User: What chemical problem does this site on an HNH nuclease domain-containing protein pose for a nanobody?

Target: MKPIDRFNSKVKPKGSCLEWQASRFSSGYGQFFADGKNHRAHRWLYEHVNGKLSDGLVVRHTCDNPACVNIEHLEVGTQQDNINDKVLRGRQLRGENHGRALLTREDVERIRESNETHRELAKRFSVSEGCINNIKLRRTWK

Starting nanobody: QVQLVESGGGLVQAGGSLRLSCAASGSLSDIFLWGWYRQAPGKQRELVAAILSNGIILYADSVKGRFTLSRDNAKNTVYLQMNSLKPEDTAVYYCNVIQRGNYWGQGTQVTVSS

This is the structural model for those sequences.
Amino acid sequence: MKPIDRFNSKVKPKGSCLEWQASRFSSGYGQFFADGKNHRAHRWLYEHVNGKLSDGLVVRHTCDNPACVNIEHLEVGTQQDNINDKVLRGRQLRGENHGRALLTREDVERIRESNETHRELAKRFSVSEGCINNIKLRRTWK
Amino acid sequence: QVQLVESGGGLVQAGGSLRLSCAASGSLSDIFLWGWYRQAPGKQRELVAAILSNGIILYADSVKGRFTLSRDNAKNTVYLQMNSLKPEDTAVYYCNVIQRGNYWGQGTQVTVSS
């Protein structure tokens, strides 16, 4: 049985959420065994749909249900905003070849010209909403 | 990579019926969900009904017993039979396929007059 078929067998609707019905971690996140290890179910599904995320990124719920696997209720976050500010300053001085190419000047211009919400932009560019806000307010990237 | 074409929307009196169709073209593989969402003006988009790859069909509580989702694999099409329609069912109905990629149709308007 394909992993996605096993995954689907453990999902039921709950209100606007799609809720995991099998084992959970103590955090309340769904637990899905695939490829010889346990995954957070919502991250596994997010990566199935959108491609693998780097290790520094997390998948967060926009709803109050940690067991939800509804893609519409999931977003990418990062723990690296403060580190990103320091690294981006260093990267600007030495160019874009230092391993963290999250944002370029072209990305910043697209962010500033966009009518998308801060939440949508943060998801698209894999940065925090605070990072997007700082870019739009010109606190970074003068 | 996947195109979705909705049809079957329109204007109907309360208590009436409509049947929505969503035909898919392109590569369907490793599907998580194929079904229907709806969005009324000023409201968030909500799940209406969906079929999972294992054949389980999910319905929103507001439509259970009135709406029926079915799939015709030979035509790569899902159907939403909507009976006993109410004015609160008025919305744009979007076909959605979630697989490796998240695909949406353009939407079809359903209007239920009192």

Advisor: Its helices, strands and loops mix greasy side chains with polar and charged ones, so a binder must cover the former without stranding the latter. Every structure and binding outcome here comes from computation, not measurement. Numbering runs sequentially along each chain, without an antibody scheme.

User: What do p.Asn54Thr and p.Ile98Val do? The binder's Asn54, in CDR2, rests on target Asn8, and Ile98, in CDR3, on target Val49 and Ile71.

Advisor: Computed binding goes up, and this mutant becomes the parent sequence. Thr54 adds target Ser9, Val98 keeps both partners, and binder Asn102 gains a hydrogen bond to target Glu72. Compact, branched side chains may fit better, though neither mutation is tested alone.

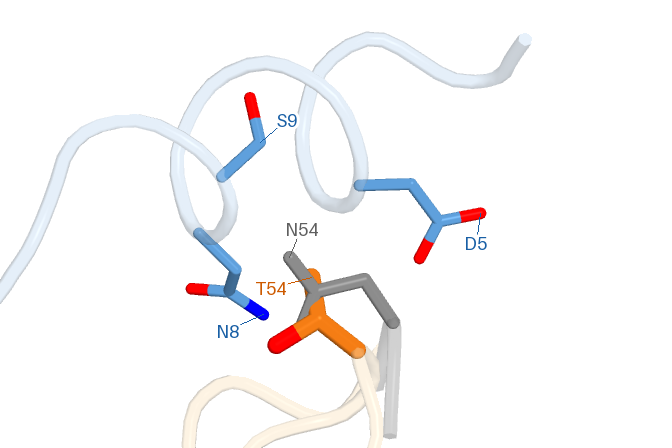
p.Asn54Thr beside target Asp5, Asn8 and Ser9, with the old side chain gray, the new orange and target residues blue. Dashes in these pictures mark polar contacts in a single prediction; a bond that most other predictions lack is treated as absent in the text.

User: And p.Thr54His with p.Arg100Ile? Thr54 touches target Asn8 and Ser9, while CDR3's Arg100 lies against target His48.

Advisor: Computed binding goes down. His54 additionally reaches target Asp5, but Ile100 only grazes His48 and Val49. Arginine's long chain may cover His48 better.

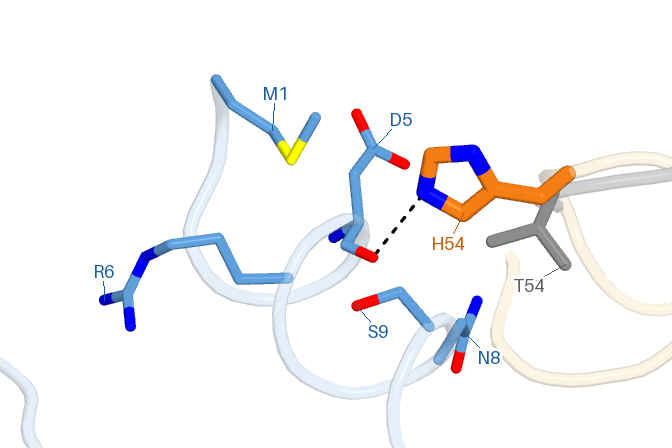
p.Thr54His near target Asp5, Asn8 and Ser9.

User: What about p.Asp30Thr and p.Phe32Ile in CDR1? Asp30 forms a salt bridge with target Lys2, touches Ile4 and hydrogen-bonds to His48 through backbone. Phe32 contacts target Ile4, Phe7, Asn8, Leu18 and Leu45.

Advisor: Here computed binding goes down sharply. Ile32 retains only Ile4, and both binder residues 31 and 32 lose backbone hydrogen bonds to Asn8. Neutral Thr30 cannot form the salt bridge, a plausible part of the cost.

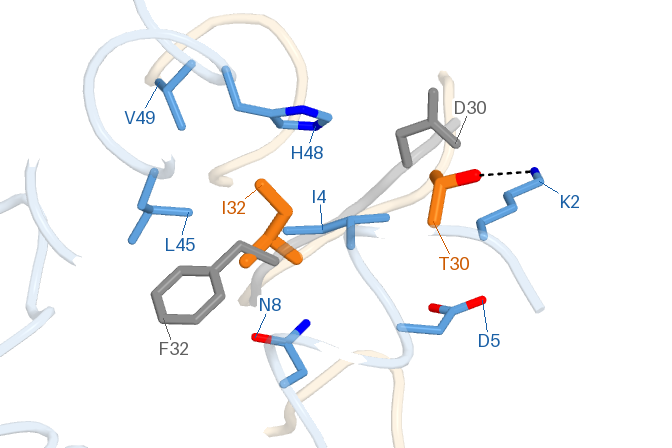
p.Phe32Ile and p.Asp30Thr with target Lys2, Ile4, Asn8, Leu45 and His48.

User: Next are p.Trp34Met in CDR1 and p.Ile56Thr in CDR2, where neither old residue steadily touches the target.

Advisor: Computed binding goes up, so both join the parent sequence. Met34 makes no steady contact, Thr56 just brushes target Val11 and Pro13, and binder Ile31 loses its backbone bond to Asn8. These contacts leave the gain unexplained.

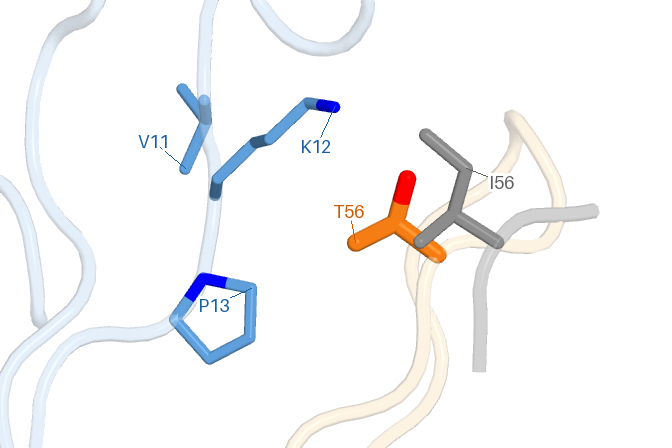
p.Ile56Thr near target Val11, Lys12 and Pro13.

User: Suppose p.Phe32Ile comes with p.Gln99Ala? Phe32 fills the hydrophobic patch around target Leu45; CDR3's Gln99 skims target His48 and Val49.

Advisor: Computed binding goes down a long way. Ile32 reaches target Ile4, Leu45 and His48 but misses Phe7 and Leu18, while Ala99 stays peripheral. Two large drops now share isoleucine, suggesting that its shape fits poorly.

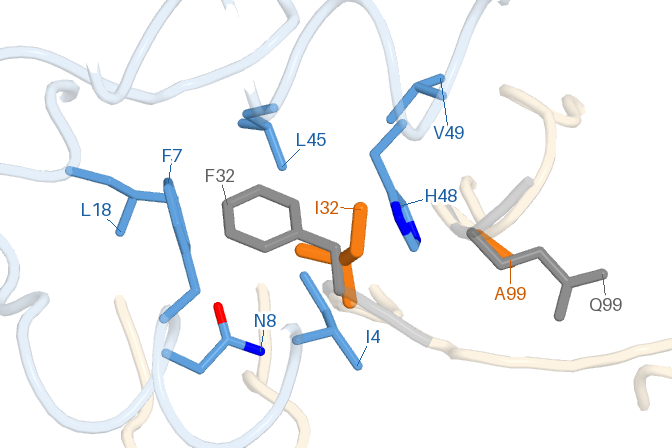
p.Phe32Ile and p.Gln99Ala near target Ile4, Leu45, His48 and Val49.

User: How do p.Thr54Ser and p.Arg100Val fare, given Thr54's contacts with target Asn8 and Ser9, and Arg100's with His48?

Advisor: Against the parent sequence, computed binding goes down. Ser54, lacking threonine's methyl, loses Ser9, and Val100 hardly reaches His48. Both may be too small.

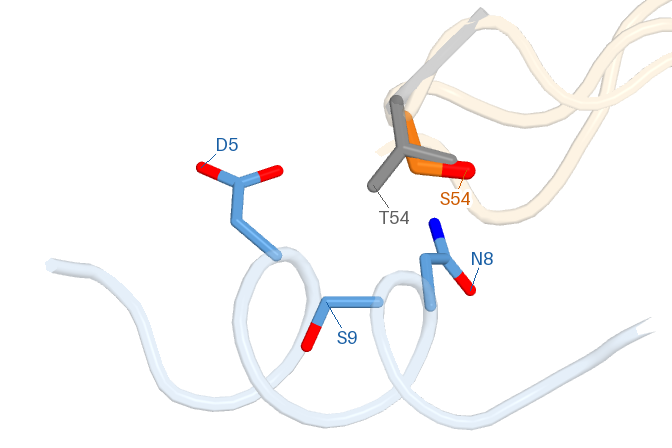
p.Thr54Ser beside target Asp5, Asn8 and Ser9.

User: Consider p.Phe32Tyr and p.Thr56Glu. Phe32 occupies the hydrophobic patch, and Thr56 brushes target Val11 and Pro13.

Advisor: Computed binding goes down. Tyr32 keeps the ring's contacts and adds a hydrogen bond to target Val69's backbone, while Glu56 forms a salt bridge with target Lys12. Stripping water from these polar groups may cost more than the new bonds repay.

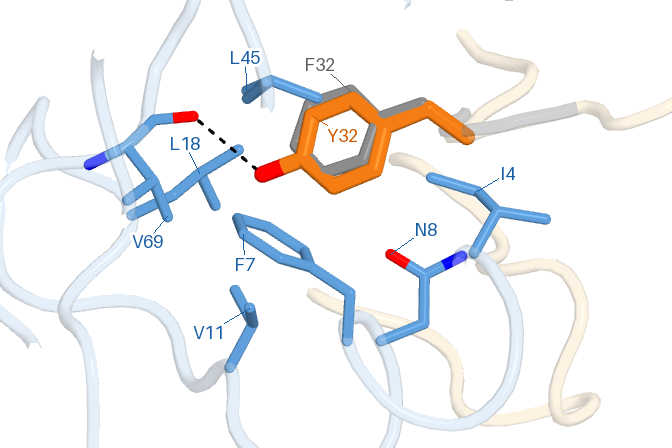
p.Phe32Tyr among target Ile4, Phe7, Leu18, Leu45 and Val69.

User: What of p.Phe32Val with p.Leu58Met? Phe32 spans the patch from target Ile4 to Leu18, and CDR2's Leu58 touches target Pro13 and Leu18.

Advisor: Computed binding goes up, and both mutations are carried forward. Val32 keeps target Ile4, Leu45 and the backbone bond to Asn8. Met58 adds target Ser16, and binder Leu52 now reaches Leu18. The ring is therefore dispensable here, perhaps because CDR2 compensates. Why valine fares differently from isoleucine is unclear, since the accompanying mutations differ.

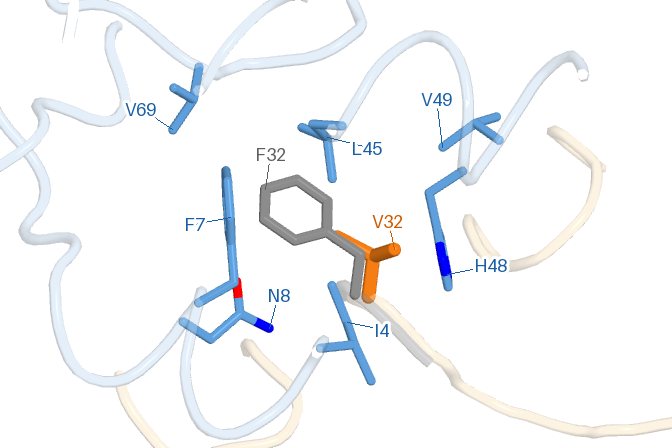
p.Phe32Val with target Ile4, Phe7, Asn8 and Leu45.

User: And p.Asp30Thr with p.Asn102His? Asp30 engages target Lys2 and His48; Asn102, in CDR3, hydrogen-bonds to target Glu72.

Advisor: Computed binding goes down steeply, and the nanobody shifts. His102 keeps the Glu72 bond and adds packing on target Ile71, but Thr30 scarcely touches Lys2, and binder Val32 leaves Leu45. Losing aspartate's charge again looks costly.

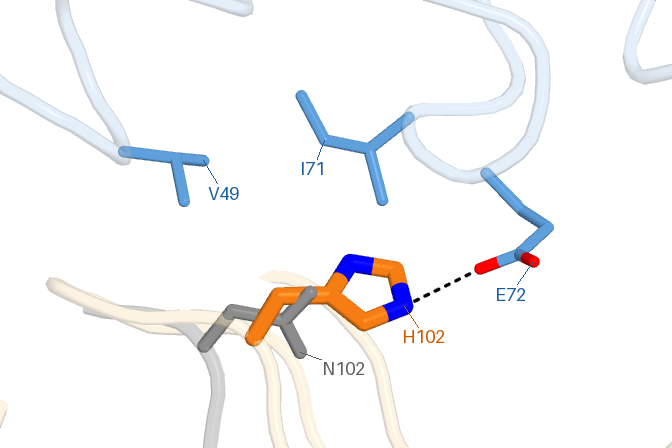
p.Asn102His near target Val49, Ile71 and Glu72.

User: What happens with p.Ile31Ser and p.Thr54Pro? CDR1's Ile31 grazes target Ile4, and Thr54 now rests on Asn8 alone.

Advisor: Computed binding goes down markedly. Ser31 has no steady partner, and Pro54 moves to target Asp5. The pose changes, separating binder Asp30 from His48 and Val32 from Leu45. Proline's rigid backbone may distort CDR2.

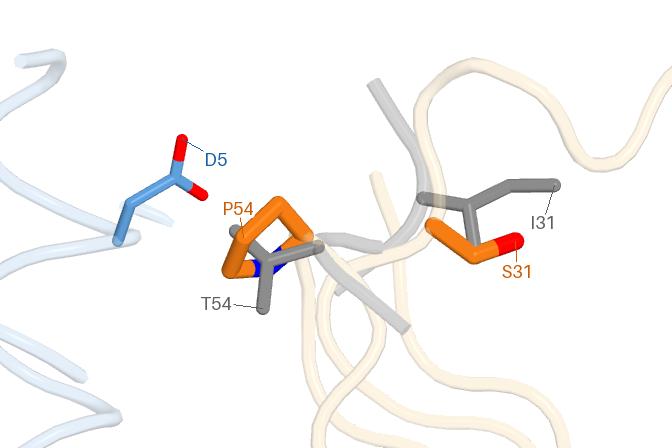
p.Thr54Pro and p.Ile31Ser near target Asp5, with the old binder overlaid on the new pose.

User: Then p.Thr54Leu and p.Met58Val? Thr54 touches target Asn8, and Met58 covers target Pro13, Ser16 and Leu18.

Advisor: With this pair, computed binding goes down. Leu54 trades Asn8 for Asp5 and Ser9, Val58 misses Ser16, and binder Leu52 loses Leu18. Valine probably lacks the reach, while leucine may suit polar neighbors poorly.

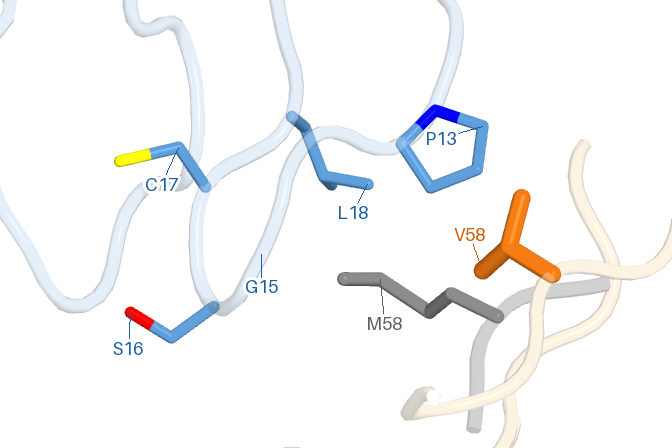
p.Met58Val beside target Pro13, Ser16 and Leu18.

User: How about p.Ser53Asn and p.Thr56Arg? CDR2's Ser53 hydrogen-bonds to target Asp5 and Asn8, and Thr56 now sits against target Pro13.

Advisor: Computed binding goes down substantially. Asn53 keeps both bonds, and Arg56 bonds to target Val11's backbone but lies close to Lys12. Binder Arg100 also approaches target Arg110. Repulsion between positive charges may contribute, although glutamate at 56 also accompanies a drop.

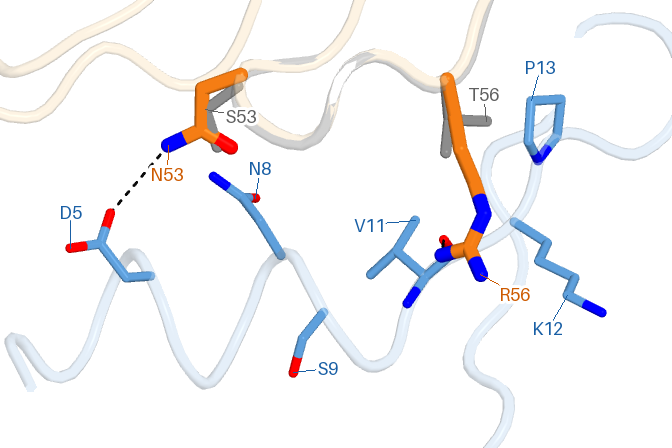
p.Thr56Arg and p.Ser53Asn near target Asp5, Asn8, Val11 and Lys12, with the old binder overlaid on the new pose.

User: Take p.Val32Glu with p.Leu52Tyr. Val32 contacts target Ile4 and Leu45; Leu52, in CDR2, contacts target Asn8 and Leu18.

Advisor: Computed binding goes down heavily, and the binder repositions. Glu32 hydrogen-bonds to target His48 but abandons Leu45, while Tyr52 loses Leu18. A carboxylate is probably unwelcome on this greasy patch.

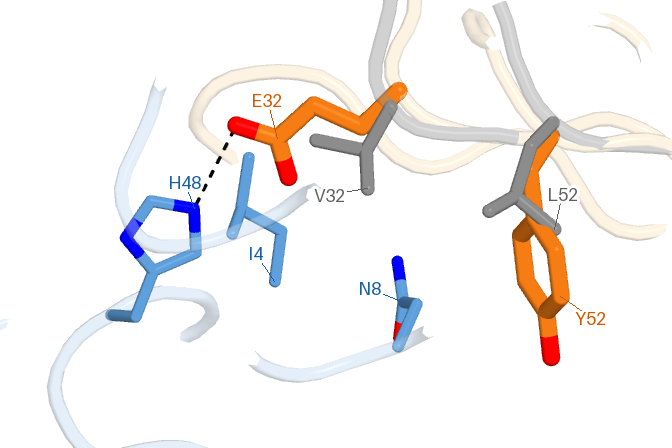
p.Val32Glu and p.Leu52Tyr near target Ile4, Asn8 and His48, with the old binder overlaid on the new pose.

User: What if p.Leu52Tyr accompanies p.Val32His, altering the same contacts with target Ile4, Leu45, Asn8 and Leu18?

Advisor: Again computed binding goes down sharply. His32 adds target Phe7 and another hydrogen bond to Asn8, but Tyr52 loses Asn8, and binder Met58 loses Ser16. Tyrosine may be too bulky, or histidine too polar.

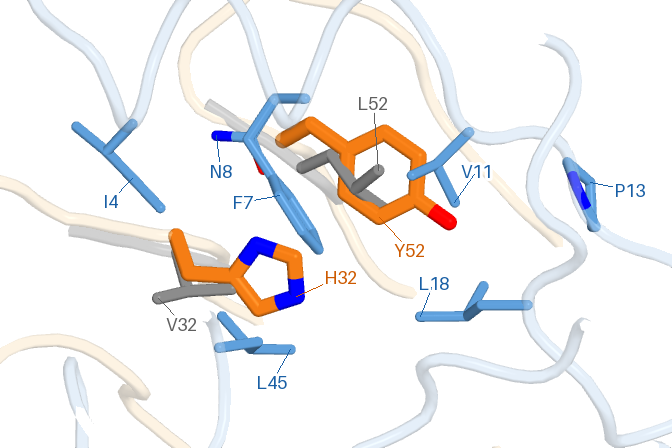
p.Val32His and p.Leu52Tyr among target Ile4, Phe7, Asn8, Leu18 and Leu45.

User: And p.Leu52Trp with p.Ser53Ala? Leu52 lies between target Asn8 and Leu18, and Ser53 bonds to target Asp5 and Asn8.

Advisor: Computed binding goes down by a wide margin. Trp52 adds target Val11 and a bond to Asn8's backbone, but Ala53, having no hydroxyl, loses both hydrogen bonds. Binder Asp30 and Val32 lose their backbone bonds too, perhaps through crowding by tryptophan.

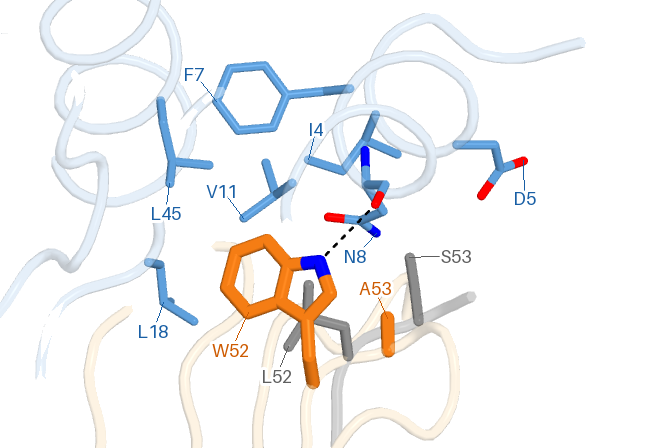
p.Leu52Trp and p.Ser53Ala near target Asp5, Asn8, Val11 and Leu18.

User: What about p.Val32Ser and p.Leu52Thr, where the old residues cover target Ile4 and Leu45, and Asn8 and Leu18, respectively?

Advisor: Computed binding goes down greatly as the pose shifts. Ser32 adds a hydrogen bond to Asn8 but loses Leu45, and Thr52 loses Leu18. Small polar side chains likely leave these target leucines poorly covered.

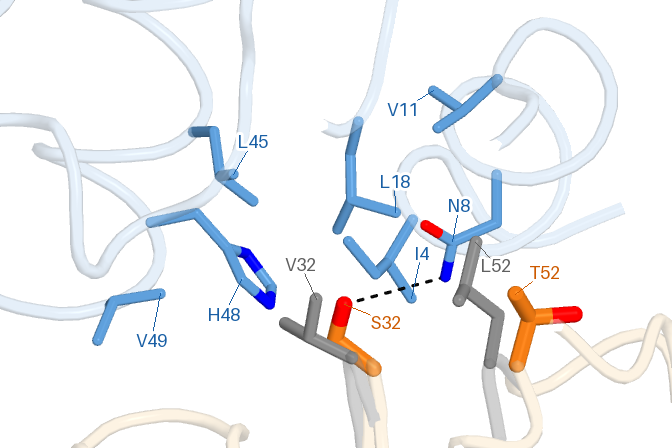
p.Val32Ser and p.Leu52Thr near target Ile4, Asn8, Leu18 and Leu45.

User: Which design comes out best?

Advisor: The one carrying p.Phe32Val, p.Trp34Met, p.Asn54Thr, p.Ile56Thr, p.Leu58Met and p.Ile98Val. Its computed binding is far above the start's, and its interface is predicted with confidence.

Final nanobody: QVQLVESGGGLVQAGGSLRLSCAASGSLSDIVLMGWYRQAPGKQRELVAAILSTGTIMYADSVKGRFTLSRDNAKNTVYLQMNSLKPEDTAVYYCNVVQRGNYWGQGTQVTVSS

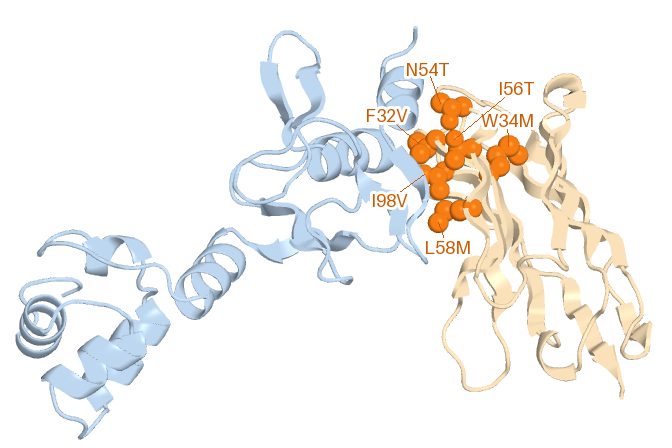
The final complex, with the target pale blue, the binder pale orange and side chains that differ from the start as orange spheres.

User: So what does this target want from a binder?

Advisor: Mutations come in pairs, so individual preferences are inferences. In CDR1, the predictions favor a negative Asp30 facing target Lys2, and a compact, nonpolar Val32 on target Ile4 and Leu45, its backbone bonded to Asn8.

In CDR2, they favor aliphatic Leu52 and long, flexible Met58 around target Leu18, Ser53's hydroxyl bonded to target Asp5 and Asn8, and small, neutral threonines at 54 and 56. In CDR3, Val98 covers target Val49 and Ile71, the long Arg100 lies on His48, Gly101 pairs with Val49's backbone, and polar Asn102 bonds to Glu72.

The predictions argue against removing the charge at binder position 30, isoleucine or polar groups at 32, aromatics or threonine at 52, proline at 54, either charge at 56, and shortening 58 or 100. Extra hydrogen bonds alone are no guarantee of better computed binding.